An arginine juts from a helix on this PIG-L deacetylase family protein from Klebsiella pneumoniae, offering a binder both a positive charge and a long nonpolar stem to lean on. Nearby lie a tryptophan and the edge of a β-sheet. All structures and changes in binding here come from computation, not experiment.

The target: MKKWLIISPHADDAELGCGGAMSRAVENDIEVHIAVVTIKGEWHVRNGIYVSSETRKKELTNAMLEAGATLHIINKINDNEDFDLCSSSKSRCVNAIDLLIENIKPDIIFIPVPSFHQEHKWVYECSIAATRTTKNADSPKSVIAYEYPPAGWGDSGS

The starting design, a 65-residue minibinder: MRIEVYREGDVVIIDLIPDDPNRPYTKEEKDRIIKTILEVHEKYVSKDGRVPIKFHGSLHPPREN

The binder lays its first helix across the target's R24 and W4, pairs its third strand with the target's V143 to A145, and trails a loop past the target's L16. Every substitution is made in the binder, on the running best.

## Trial 1: K30→R

The binder's K30 rests against the target's G20 and R24. With arginine in its place, predicted binding is weaker. R30 touches the same residues, so the contacts don't explain the loss, though a bulkier positive group may sit poorly beside R24.

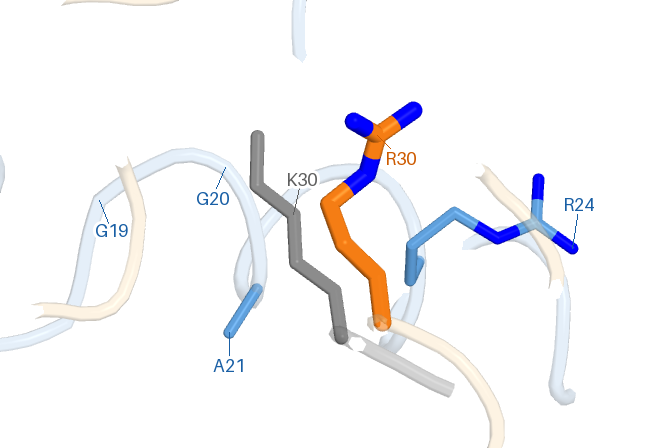
K30→R near the target's G20, A21 and R24, with the old side chain gray, the new one orange and target residues blue. Each close-up shows one of several predicted models, with close polar atoms joined by dashes; the text follows the consensus of the predictions, so the two can differ.

## Trial 2: P62→K

P62, in the binder's tail, touches the target's W153. Lysine leaves predicted affinity about the same and is not kept. It finds no lasting partner, and the binder's R63 leaves the target's L16, which suggests these tail contacts contribute little.

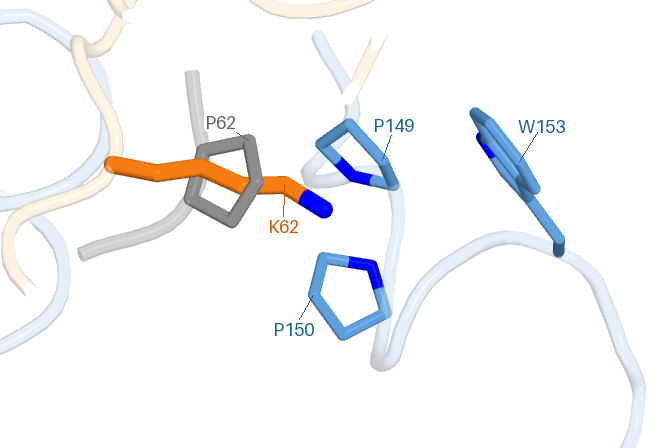
P62→K with the target's P149, P150 and W153.

## Trial 3: K30→L

Leucine now replaces the lysine lying against the target's G20 and R24. This design is expected to be a stronger binder and becomes the running best. L30 keeps those contacts and adds the target's A21. Glycine, alanine and an arginine's stem make a largely nonpolar surface, which probably suits leucine better than a charged side chain.

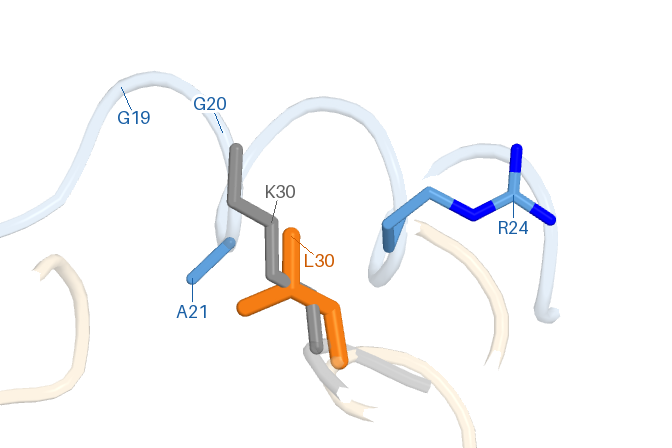
K30→L beside the target's G20, A21 and R24.

## Trial 4: L30→E and P61→D

L30 covers the target's G20, A21 and R24, while P61 has no consistent contact. Making both acidic is expected to reduce affinity, so L30 and P61 stay. E30 reaches the same patch without forming a salt bridge to R24, and D61 finds no partner. The binder's K27 loses touch with R24, and its D31 and I34 with the target's N28. A charge on the nonpolar patch is a plausible cause, but the two substitutions cannot be separated.

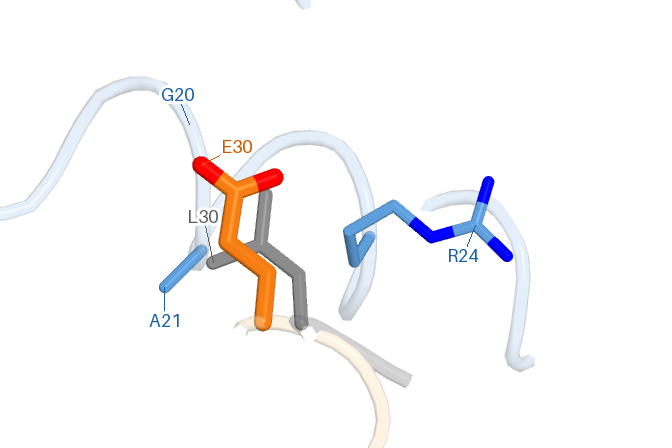
L30→E with the target's G20, A21 and R24.

## Trial 5: H41→E and K54→Y

H41 nestles among the target's D107, I108, K141 and S142, hydrogen bonding to the serine; K54 only grazes A145 and E147. Predicted affinity is lower with this pair, and it is dropped.

Y54 meets the target's V113 and A145. E41 retains only I108 of the histidine's partners and forms a salt bridge with the target's K2, while the binder's E42 loses its own. The bridge thus merely changes hands as the hydrogen bond disappears, a possible explanation, though Y54 may also contribute.

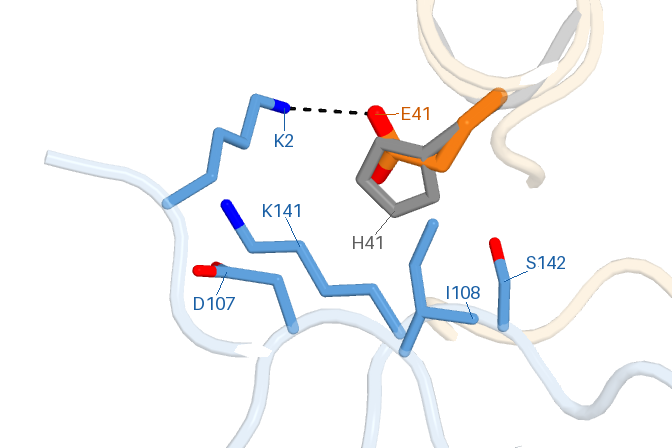
H41→E among the target's K2, D107, I108, K141 and S142.

## Trial 6: K27→D and P52→Y

The binder's K27 lies against the target's R24, positive beside positive, and P52 just brushes the target's V143. Together, aspartate and tyrosine are expected to enhance affinity, and both enter the running best.

D27 still touches R24, though without a salt bridge, and Y52 settles against V143. Relief of charge repulsion could help, as could giving the strand a residue better suited to a sheet than proline. Neither can be credited alone.

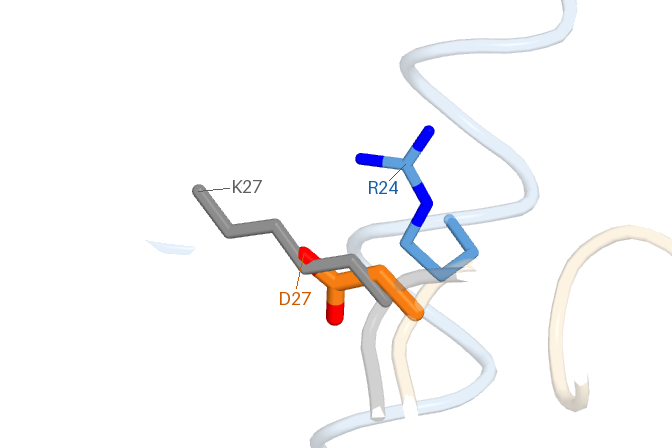
K27→D next to the target's R24.

## Trial 7: H41→A

H41 now contacts the target's D107, I108 and S142, still with its hydrogen bond. Trimmed to alanine, the design is expected to be a weaker binder, so histidine remains. A41 reaches only I108, and the binder's V45 and R50 lose contact with the target's K141. This lone substitution suggests that the histidine's size and hydrogen bond help seat this end of the helix.

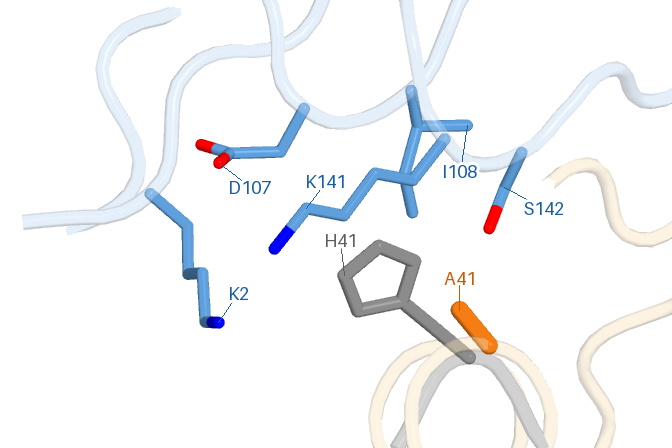
H41→A with the target's K2, D107, I108, K141 and S142.

## Trial 8: F55→L

F55 lies against the target's I144 and Y146 and shares backbone hydrogen bonding with A145. Predicted binding is stronger with leucine, which is carried forward. L55 preserves the backbone pairing and the Y146 contact but gives up I144. The contacts alone don't account for the gain; perhaps a smaller hydrophobic side chain fits with less strain.

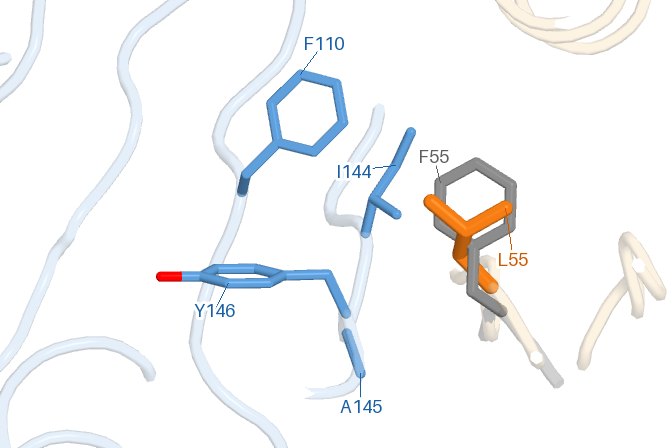
F55→L near the target's F110, I144, A145 and Y146.

## Trial 9: K35→F

K35 only skims the target's N28. Phenylalanine makes no appreciable difference to predicted affinity and is not adopted. F35 makes no persistent contact, and the binder's I34 slips off N28. The ring apparently has no target surface to cover.

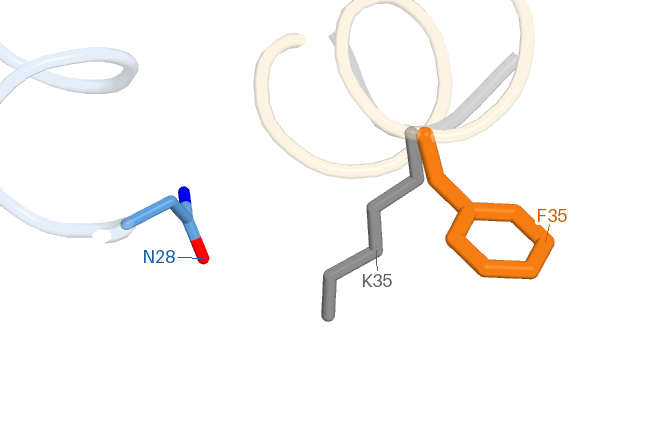
K35→F beside the target's N28.

## Trial 10: V51→F

V51 pairs through its backbone with the target's K141 and V143. Phenylalanine is expected to reduce affinity, so valine stays. The pairing survives and the binder's R50 even gains contact with V143, leaving no clear cause at the interface. Valine's branched shape may simply support the strand better.

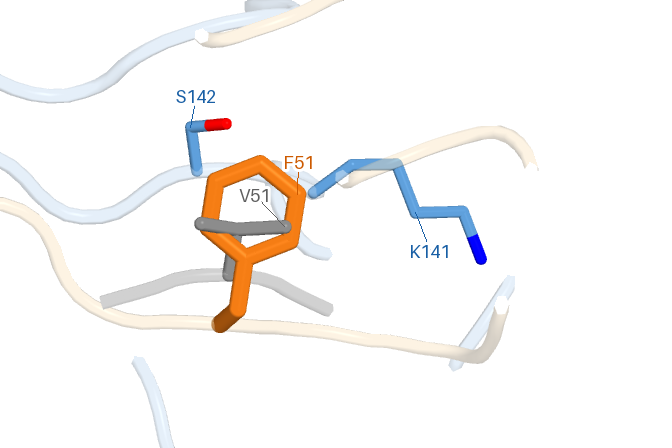
V51→F with the target's K141 and S142.

## Trial 11: H41→A and H60→L

H41 engages the target's D107, I108 and S142, and H60 sits on its L16 and G17. With both histidines replaced, predicted binding is weaker, and the running best stands. A41 again touches only I108, while L60 keeps the old contacts. Since H41→A alone lowers predicted affinity, it could explain this result; leucine evidently does not make up for it.

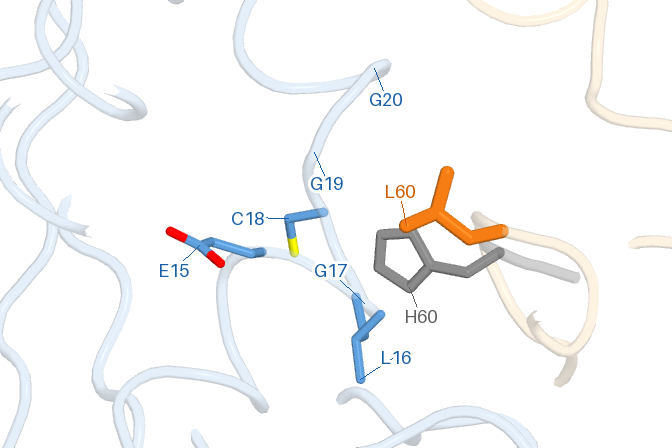
H60→L alongside the target's stretch from E15 to G20.

## Trial 12: D27→R and D31→S

The binder's D27 touches the target's R24, while D31 forms a salt bridge with that arginine and a hydrogen bond with N28. Predicted affinity is essentially unchanged, and both aspartates are retained.

S31 loses both bonds. R27 brings positive charge back beside R24 but forms a salt bridge with the target's E27, which may offset the losses. Position 27 therefore need not always be acidic.

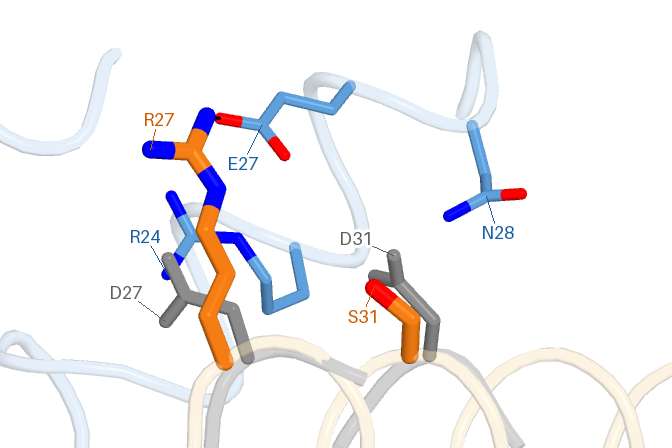
D27→R and D31→S with the target's R24, E27 and N28.

## Trial 13: K54→P

K54 has only a glancing contact with the target's A145. With proline, predicted affinity is far lower, and the substitution is discarded.

P54 touches A145 just as lightly. The binder's L55 gains the target's I144 and its R50 loses a hydrogen bond to S139, small shifts for so large a drop. The likelier cause is the backbone: proline lacks an amide hydrogen and could distort the strand between I53 and L55, both of which pair with the target.

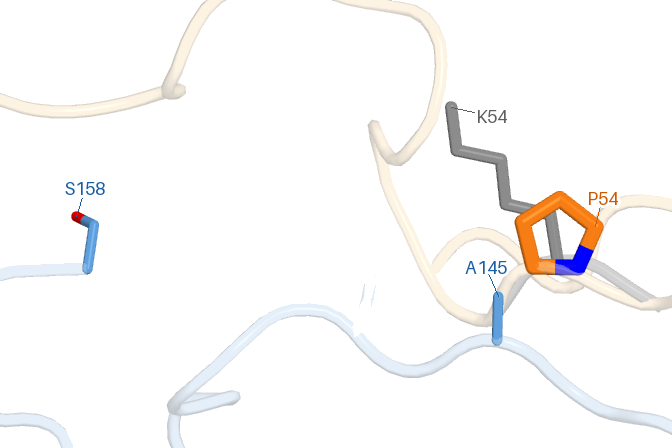
K54→P near the target's A145 and S158.

## Trial 14: R63→E and E64→D

In the running best, R63 forms a salt bridge with the target's D13 and touches L16 and A151; E64 lightly meets the target's R46. Predicted binding holds about level, and the pair is not kept. Neither new residue maintains a contact, so even this salt bridge seems dispensable, perhaps because the tail is mobile.

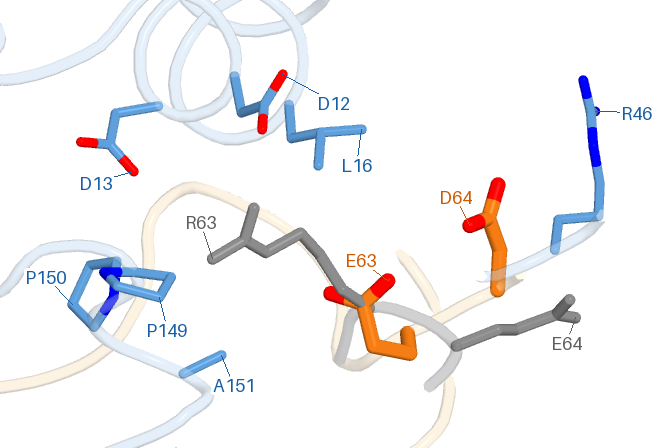
R63→E and E64→D near the target's D13, L16, R46 and A151.

## Trial 15: P62→W

By now P62 has no regular contact with the target. Tryptophan is expected to leave affinity much as it is, so proline stays. W62 finds no partner either, and added bulk presumably offers little without one.

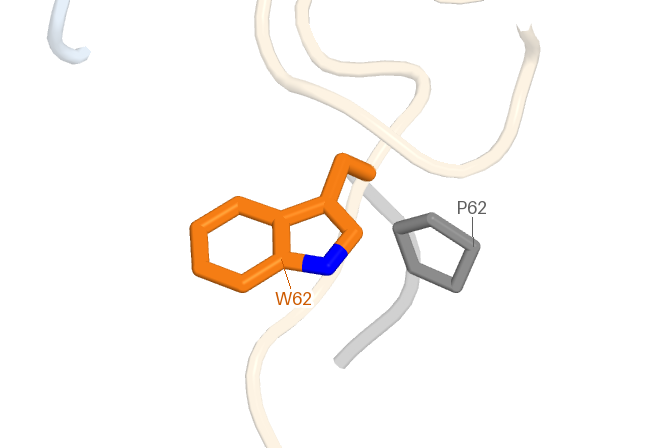
P62→W, with the old binder laid onto the new pose and no target residue close enough to draw.

## Trial 16: R50→Q

R50 hydrogen bonds to the target's S139 and the backbone of T131. Predicted affinity is similar with glutamine, and the running best is unchanged. Q50 keeps the T131 bond, trades S139 for the backbone of P140 and touches V143. Hydrogen bonding appears to matter more here than charge.

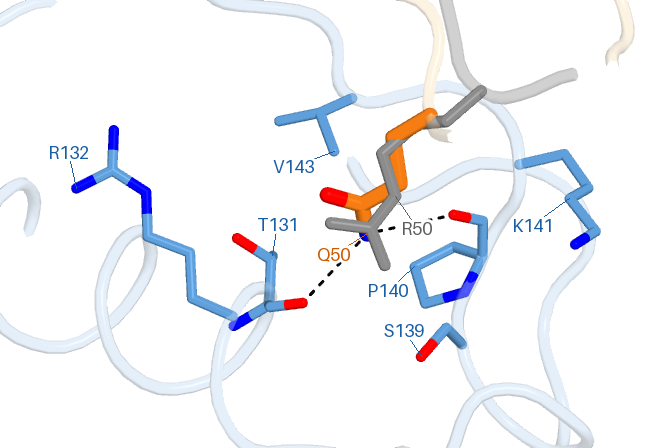
R50→Q among the target's T131, S139, P140 and V143.

## The final design

The best design comes from trial 8. It carries K27→D, K30→L, P52→Y and F55→L, and is expected to be a far stronger binder than the start.

Its sequence: MRIEVYREGDVVIIDLIPDDPNRPYTDEELDRIIKTILEVHEKYVSKDGRVYIKLHGSLHPPREN

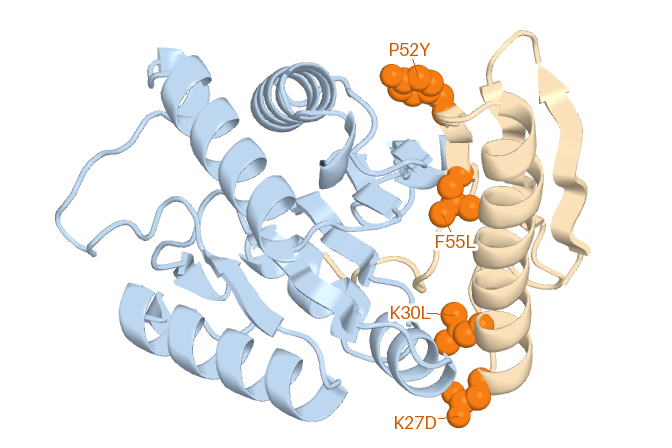
The final complex, with the target pale blue, the binder pale orange and side chains that differ from the start as orange spheres.

## What this target wants

Along the binder's helix, the predictions favor leucine over a charged residue at 30, against the target's G20, A21 and R24, and histidine at 41, hydrogen bonded to S142. The binder's I34, I37 and L38 cover the target's W4, and its E42 pairs with K2, though none is varied here. Aspartates at 27 and 31 suit the target's R24, but arginine and serine together fare similarly.

Along the strand, the predictions favor intact backbone pairing through binder positions 51, 53 and 55, with valine at 51 and leucine at 55 rather than phenylalanine. Tyrosine at 52 covers the target's V143, though its benefit is seen only together with D27. Position 50 accepts either arginine or glutamine as a hydrogen bond donor.

Above all, the predictions argue against proline at 54, and also against shrinking H41. The substitutions tried at 35 and in the tail at 62 to 64 offer no predicted gain.